User: How does a binder grip a mostly helical patch where oily and aromatic side chains sit among arginines? The target is a bacterial SpoU-type tRNA/rRNA methyltransferase domain protein, and the binder is a nanobody.

Target: MLLETEPLATKQLDAMGDAKLVLVLDQVTDPHNVGAILRSAVAFGAAALIMTSRHSPQESGVLAKAASGALEHIDHIEVRNLADALGTLSSSGFQTIGLDSEGPAELEASFSGERVALVLGAEGKGLRQKTRETVDALARLDLPGAIRSLNVSNAAAIALYAARAHLLKG

Starting nanobody: QVQLVESGGGLVQAGGSLRLSCAASGSTSDIVLMGWYRQAPGKQRELVAAIFIGGNINYADSVKGRFTLSRDNAKNTVYLQMNSLKPEDTAVYYCNVISLEEYWGQGTQVTVSS

The two are predicted to dock like this:
């Protein structure tokens, strides 16, 4: 007998009140990276970080150390099914935007509405196909500059900055 | 808690150069972004340039090619080299540091005379 998986509950979204920014991780599981991403998410005003992974006690300790106090300022939400969570976010008024190197538009030009859910994929692998098919939009980060490589935590900071900039215009 | 010390503003003729600096001290290990905003009289504060902890730099279109932002990680200090200055660059320039909270400097006046 299989347990029916529930999407992200509307009550969790309602409890976040006026939350306008959330971050969703697809296959980003390294606790050091997740902790660094949590710091950026708090710094740029995200209300929640959503992912499917569970961490061992040792991994949770690494995550907490890397997050450096950020966990007290953001909801870290584990879901069983990412596509269902994305559907719940979209139905609740969030625009879901997946970051994809082949996305048709730059992220800064892709925002709409008053609530944004950013979706990040694993380094090298990107978003799973189901995730790509589920999000409302795909967008890319084109960041030419002095830095020759961009890891997932740096991509998160840049994407969160862009989303915050959009939301502050409202 | 982060403390910011700004320097380098002043009066300069059009076409001239200035270099601004902003040193961050205190709880600096959580900094994710450092940079500069500016506010001209009667206008909204706007981004000039910002550098992320990973090294990527975002410039406003109006300053690209003329301004260069750099960072000395050991000193937690950012520098804004402003070349080919125009009267339109006249503003108060504010250092901005984002960590778990957002911090602003007191501002430094840059005046570009024609």
């Amino acid at each position: 007998m299989l347990l029916e998986t529930e999407p992200l509950a509307t009550k969790q979204l309602d409890a976040m009140g006026d939350a306008k920014l959330v971050l969703v991780l697809d296959q980003v599981t390294d606790p050091h990276n997740v902790g660094a991403i949590l710091r950026s998410a708090v710094a740029f005003g995200a209300a929640a970080l959503i992912m499917t992974s569970r961490h061992s006690p040792q991994e949770s300790g690494v995550l907490a150390k890397a997050a450096s106090g950020a966990l007290e300022h953001i909801d870290h939400i584990e879901v069983r099914n990412l596509a269902d969570a994305l559907g719940t976010l979209s139905s609740s008024g969030f625009q879901t935007i997946g970051l994809d190197s082949e996305g048709p538009a730059e992220l800064e030009a892709s925002f709409s509405g008053e609530r944004v859910a950013l979706v990040l994929g694993a380094e090298g692998k990107g978003l799973r196909q189901k995730t790509r098919e589920t999000v409302d939009a795909l967008a890319r980060l084109d960041l030419p500059g002095a830095i020759r490589s961009l890891n997932v935590s740096n991509a998160a900071a840049i994407a969160l900055y862009a989303a915050r900039a959009h939301l502050l215009k409202g | 808690q982060v403390q910011l010390v700004e320097s380098g503003g002043g009066l300069v003729q059009a076409g001239g150069s200035l270099r601004l600096s902003c040193a961050a001290s205190g709880s600096t290990s959580d900094i994710v972004l450092m940079g500069w905003y500016r506010q001209a009289p009667g206008k909204q504060r706007e981004l000039v340039a910002a550098i992320f902890i990973g090294g990527n730099i975002n410039y406003a279109d109006s300053v690209k090619g003329r301004f260069t932002l750099s960072r000395d990680n050991a000193k937690n200090t950012v520098y804004l080299q402003m070349n080919s200055l125009k009267p339109e660059d006249t503003a108060v320039y504010y250092c901005n540091v984002i960590s778990l909270e957002e911090y602003w400097g007191q501002g430094t006046q840059v005046t570009v005379s024609s």

Reply: It has to cover nonpolar surface while leaving polar groups with partners or water. Nothing here is measured in a lab: the structures and the effects of mutations are all computed predictions. Residues are numbered sequentially along each chain, without an antibody scheme, and each round is compared with the best design so far, the parent sequence.

User: The first round is L33Y in CDR1, where Leu33 rests against the target's Phe44 and Tyr161. Does it do anything to binding at all?

Reply: Yes, it greatly weakens predicted binding, so Leu33 stays. The variant has no reliable modelled pose, which leaves its contacts unknown. Tyrosine may simply be a poor shape for the space that leucine fills beside those rings.

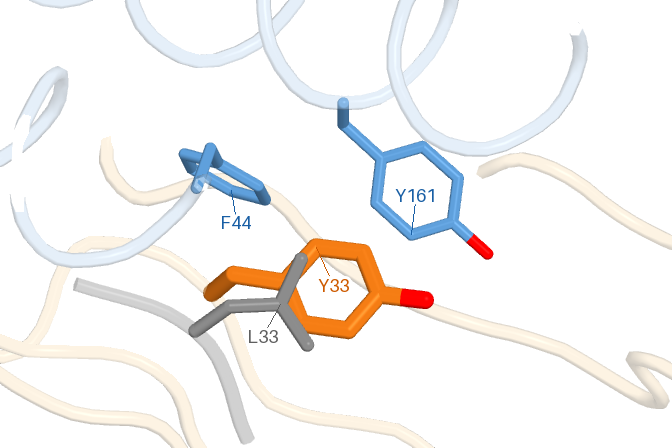
L33Y is shown with the old side chain in gray, the new one in orange, and target Phe44 and Tyr161 in blue. In every panel, a dashed line is a polar contact in that particular model; a bond that most other predictions lack is treated as absent in the text.

User: In CDR2, Asn58 only grazes the target's Tyr161. Does the N58I variant represent an improvement?

Reply: Yes, a large predicted improvement, and N58I enters the parent sequence. Ile58 packs against Tyr161, and the binder's Phe52 gains contact with target Phe44. A hydrocarbon side chain probably covers the tyrosine ring better than a polar amide does.

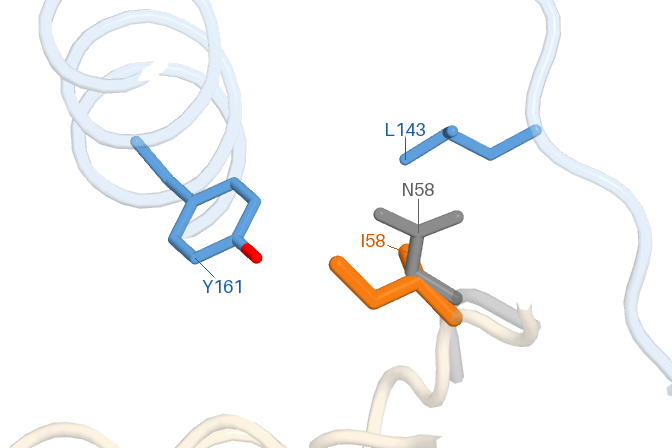
N58I is shown with target Leu143 and Tyr161.

User: Glu102 in CDR3 forms a salt bridge with the target's Arg164. Would E102R count as affinity maturation?

Reply: No, it sharply erodes predicted affinity and is dropped. No trustworthy arrangement of the complex emerges. The likely cause is charge reversal, which removes an attraction and brings a positive side chain toward another arginine.

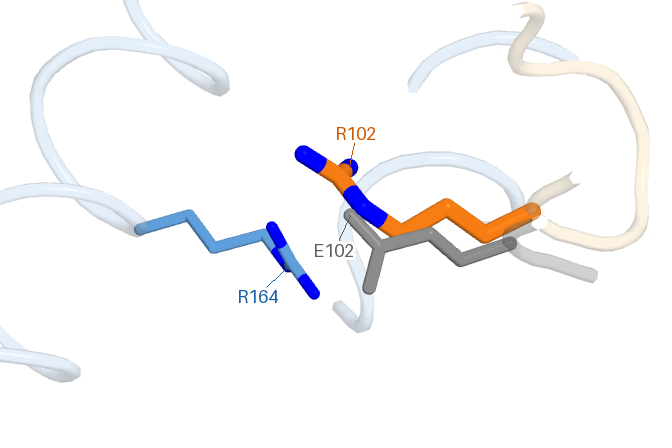
E102R is shown with target Arg164.

User: Val32 in CDR1 lies against the target's Ala43 and Phe44. Does V32Q affect binding?

Reply: Yes, it greatly strengthens predicted binding and joins N58I in the parent sequence. Gln32 keeps those contacts, reaches target Arg39 and Ser40, and hydrogen bonds to Ser40. Its methylenes plausibly take over valine's packing while its amide finds a polar partner. The gain comes even though binder Asp30 loses its hydrogen bond to target Ser68 and binder Leu100 eases off target Val42.

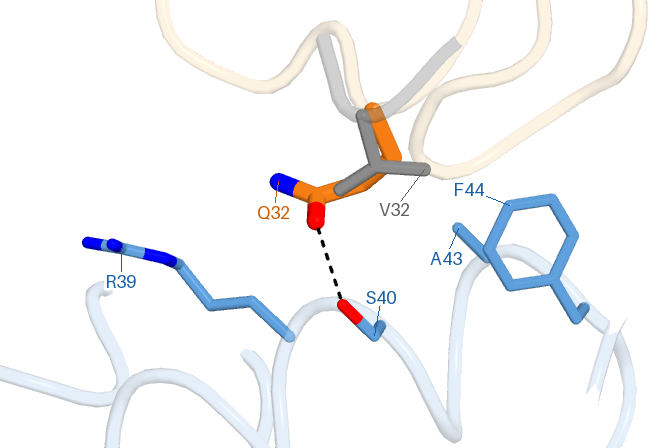
V32Q is shown with target Arg39, Ser40, Ala43 and Phe44.

User: Asn56 in CDR2 sits against the target's Ile158. Is N56Y an improvement?

Reply: No, modelled binding is neither better nor worse, so Asn56 stays. Tyr56 keeps the Ile158 contact and extends to target Leu143 and Ala146. Touching more surface brings no evident benefit here, and the contacts do not reveal why.

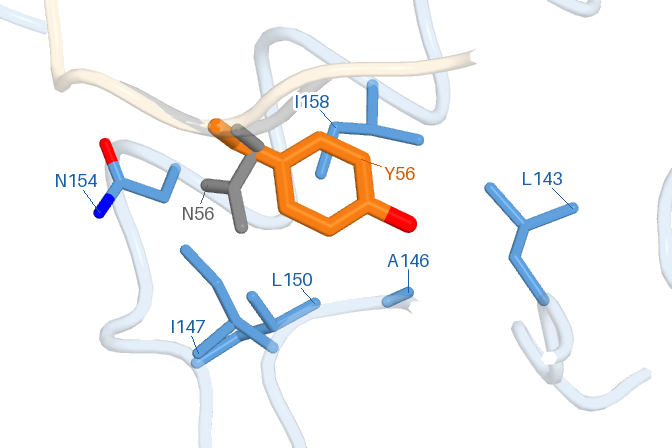
N56Y is shown with target residues including Leu143, Ala146 and Ile158.

User: Ser99 in CDR3 just brushes the target's Ala43. Would S99I mature affinity?

Reply: No, computed affinity falls steeply, and serine is kept. Ile99 still hardly reaches Ala43. Elsewhere, binder Asp30 forms a salt bridge with target Arg39, binder Gln32 loses its packing on that arginine, and binder Leu100 returns to target Val42. These mixed shifts do not readily explain so large a loss.

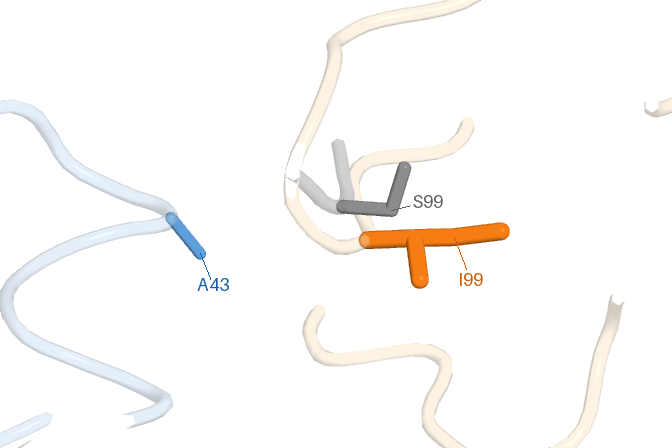
S99I is shown with target Ala43.

User: Gly54 in CDR2 makes only faint contact with the target's Asn154. Does G54I change binding at all?

Reply: Yes, predicted binding is much weaker, so Gly54 remains. Ile54 does pack against target Asn154 and Ile158, and binder Leu100 regains target Val42, so the added contacts are a poor guide. Glycine permits backbone angles that isoleucine resists, and this loop may need that freedom.

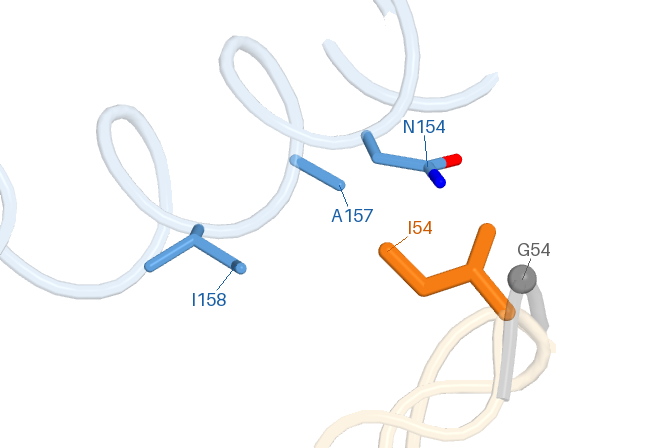
G54I is shown with target Asn154, Ala157 and Ile158.

User: Phe52 in CDR2 nestles among the target's Phe44, Ala157, Ile158 and Tyr161. Does F52Y improve on the parent sequence?

Reply: No, it is a large predicted regression and is set aside. Tyr52 loses Phe44 while keeping the other contacts. The only chemical difference is a hydroxyl, which is probably costly to fit into such nonpolar surroundings without a hydrogen bond partner.

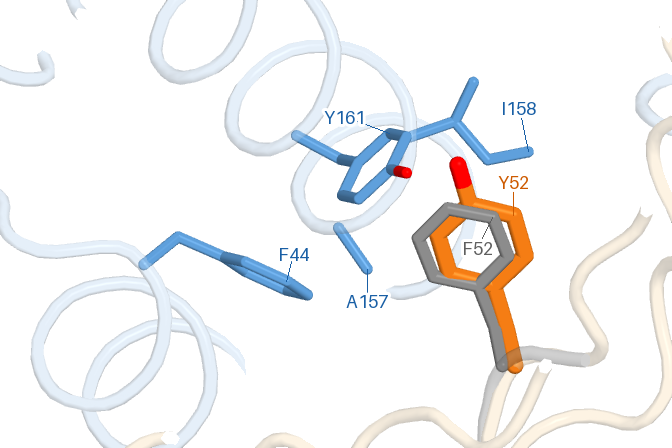
F52Y is shown with target Phe44, Ala157, Ile158 and Tyr161.

User: Back at the binder's Ser99, which skims target Ala43, would S99T be an affinity-maturing mutation?

Reply: No, predicted affinity stays flat, and the parent sequence is unchanged. Thr99 also skims Ala43, while binder Asp30 pairs with target Arg39 and binder Leu100 packs against target Val42. Threonine branches next to the backbone just as isoleucine does, so branching alone cannot explain the S99I result.

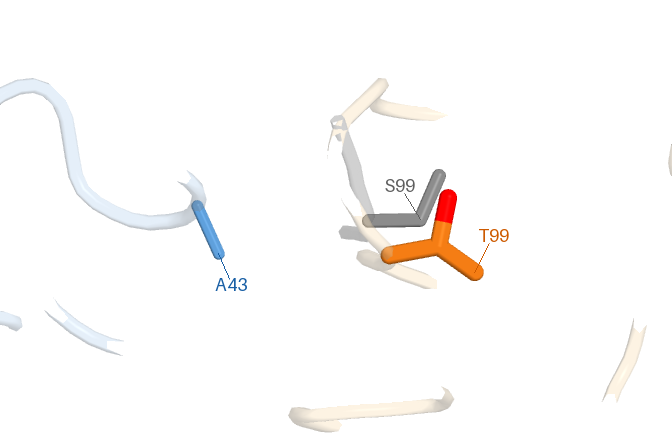
S99T is shown with target Ala43.

User: Ile98 in CDR3 presses on the target's Ala43 and Phe44. Does I98Y make any difference to binding?

Reply: Yes, it weakens modelled binding severely, so Ile98 is retained. Tyr98 keeps those contacts, adds target Tyr161 and Arg164, and hydrogen bonds to Arg164. Binder Asp30 also gains a salt bridge to target Arg39. Nothing in these gains accounts for the loss, though the larger ring may crowd the interface.

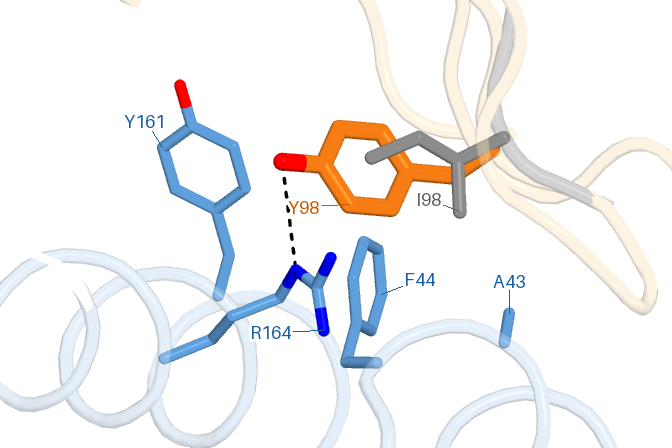
I98Y is shown with target Ala43, Phe44, Tyr161 and Arg164.

User: Leu100 in CDR3 now only lightly touches the target's Val42 and His73. Is the L100H variant an improvement?

Reply: No, it is a predicted regression, and leucine stays. His100 makes no consistent contact with the target, and binder Gln32 loses its packing against target Arg39. Even a light nonpolar touch may contribute something that the more polar histidine cannot supply.

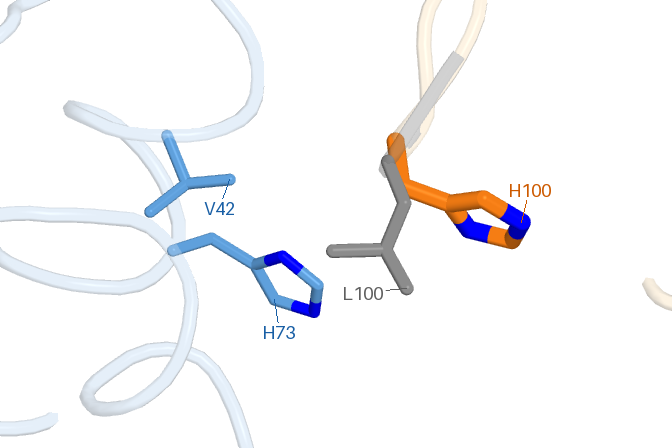
L100H is shown with target Val42 and His73.

User: The binder's Ile58 leans on target Tyr161. Would I58V mature affinity?

Reply: No, expected affinity is about level, so Ile58 carries on. The shorter valine scarcely reaches Tyr161, but binder Ile98 picks up contact with that ring, which may compensate for the missing carbon.

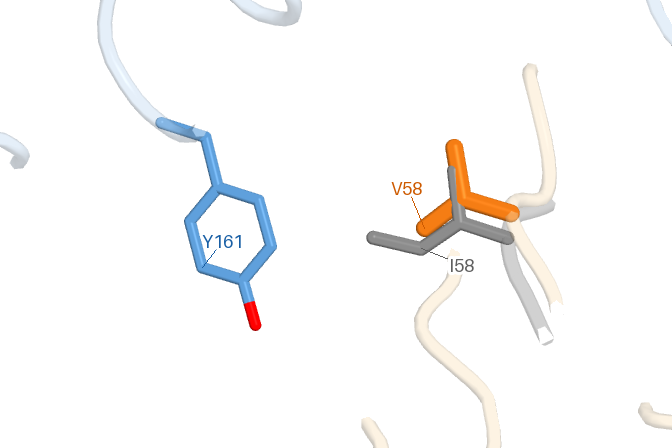
I58V is shown with target Tyr161.

User: The binder's Leu33 still rests on target Phe44 and Tyr161. Does L33P do anything to binding?

Reply: Yes, it weakens predicted binding drastically and is discarded. The nanobody cannot be placed with confidence. Proline has less reach than leucine and constrains the backbone. Together with the tyrosine result, this suggests a position that depends on leucine's particular shape.

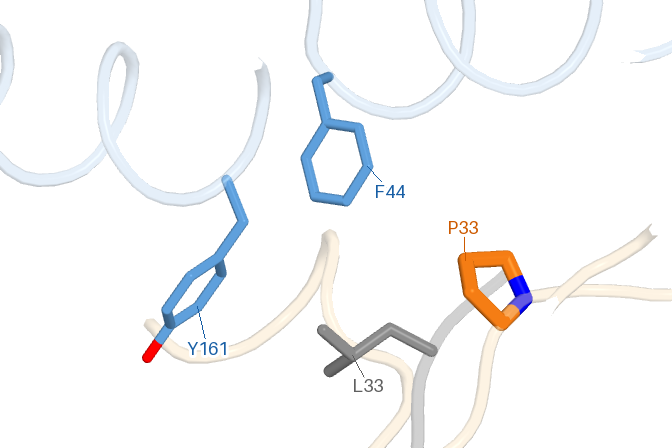
L33P is shown with target Phe44 and Tyr161.

User: The binder's Gln32 contacts target Arg39, Ser40, Ala43 and Phe44, with a hydrogen bond to Ser40. Does Q32Y represent an improvement?

Reply: No, the prediction is a major regression, so Gln32 stays. There is no dependable pose to inspect. A broad, rigid ring probably cannot fit a space that accepts valine and suits the slender, flexible glutamine.

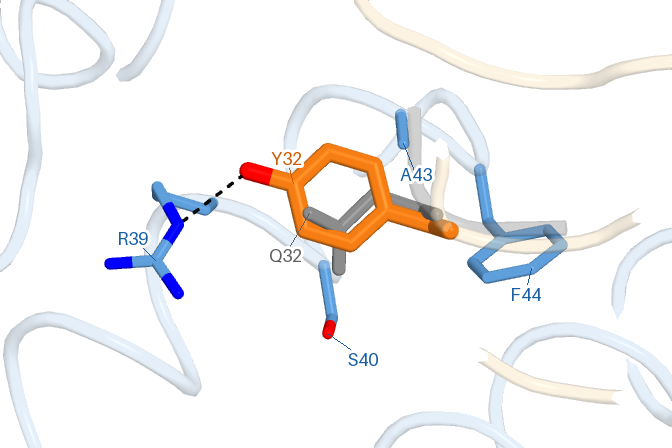
Q32Y is shown with target Arg39, Ser40, Ala43 and Phe44.

User: E102R comes up again, now with Gln32 in the parent sequence and binder Glu102 still paired with target Arg164. Would it mature affinity in this setting?

Reply: No, it again erodes predicted affinity heavily, and Glu102 is kept. Once more the modelled complex is uncertain. The better CDR1 contacts apparently cannot offset replacing a salt bridge with like charges.

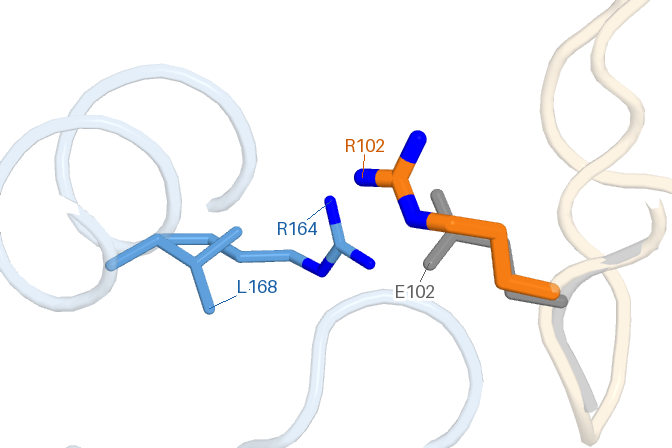
The E102R variant is laid onto the earlier design's pose, with target Arg164 and Leu168.

User: S99R replaces the binder serine that glances off target Ala43. Does it alter binding?

Reply: Not really, it is predicted to be neutral and is not carried forward. Arg99 makes the same marginal contact. Binder Asp30 packs against target Arg39 and forms a salt bridge with it, while binder Gln32 loses its packing there. Gln32 does the same in S99I, so that shift alone is unlikely to explain why isoleucine fares poorly.

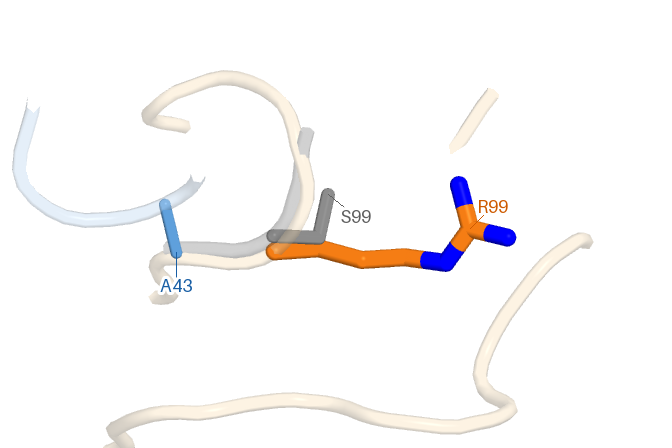
S99R is shown with target Ala43.

User: Asp30 in CDR1 is barely within reach of the target's Ser68. Is D30E an improvement?

Reply: No, computed binding is about the same, so Asp30 remains. The longer Glu30 forms a salt bridge with target Arg39 and a hydrogen bond to Ser68. These bonds may only repay the cost of shedding water and holding a flexible side chain still.

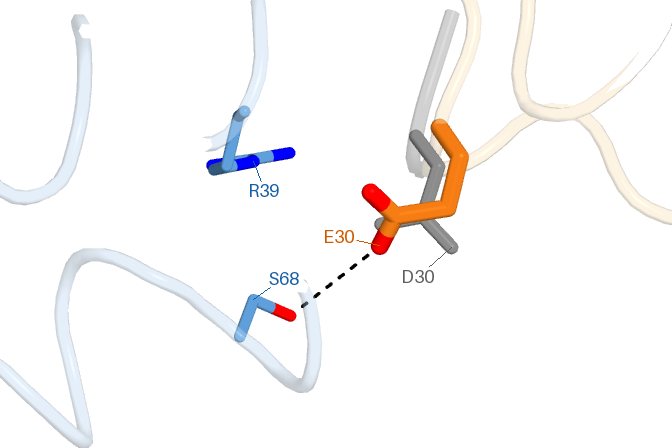
D30E is shown with target Arg39 and Ser68.

User: Which design comes out best overall?

Reply: The nanobody carrying V32Q and N58I. It is predicted to bind far better than the starting design, and its interface is modelled with confidence.

Final nanobody: QVQLVESGGGLVQAGGSLRLSCAASGSTSDIQLMGWYRQAPGKQRELVAAIFIGGNIIYADSVKGRFTLSRDNAKNTVYLQMNSLKPEDTAVYYCNVISLEEYWGQGTQVTVSS

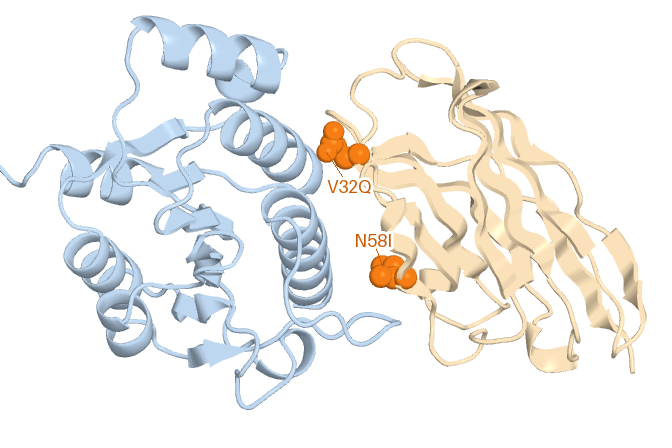
The whole final complex is shown with the target in pale blue, the binder in pale orange, and the side chains changed by V32Q and N58I as orange spheres.

User: So what does this target want from a binder?

Reply: The predictions favor closely fitted nonpolar side chains over the target's Ala43, Phe44, Ala157, Ile158 and Tyr161. The binder supplies them through Leu33, Phe52, Ile98 and an aliphatic residue at position 58, where isoleucine and valine serve about equally.

Around that core they favor well-placed polar partners: binder Gln32 for target Ser40, the negative binder Glu102 for target Arg164, and the framework's Tyr37, untested by mutation, hydrogen bonding to target Tyr161. Binder positions 30, 56 and 99 accept some substitutions without predicted gain.

On the binder, they argue against tyrosine at 32, 33, 52 or 98, proline at 33, isoleucine at 54 or 99, histidine at 100 and arginine at 102. Several of those mutations add contacts and still lower predicted affinity, so matching shape and polarity appears to matter more here than touching more of the target.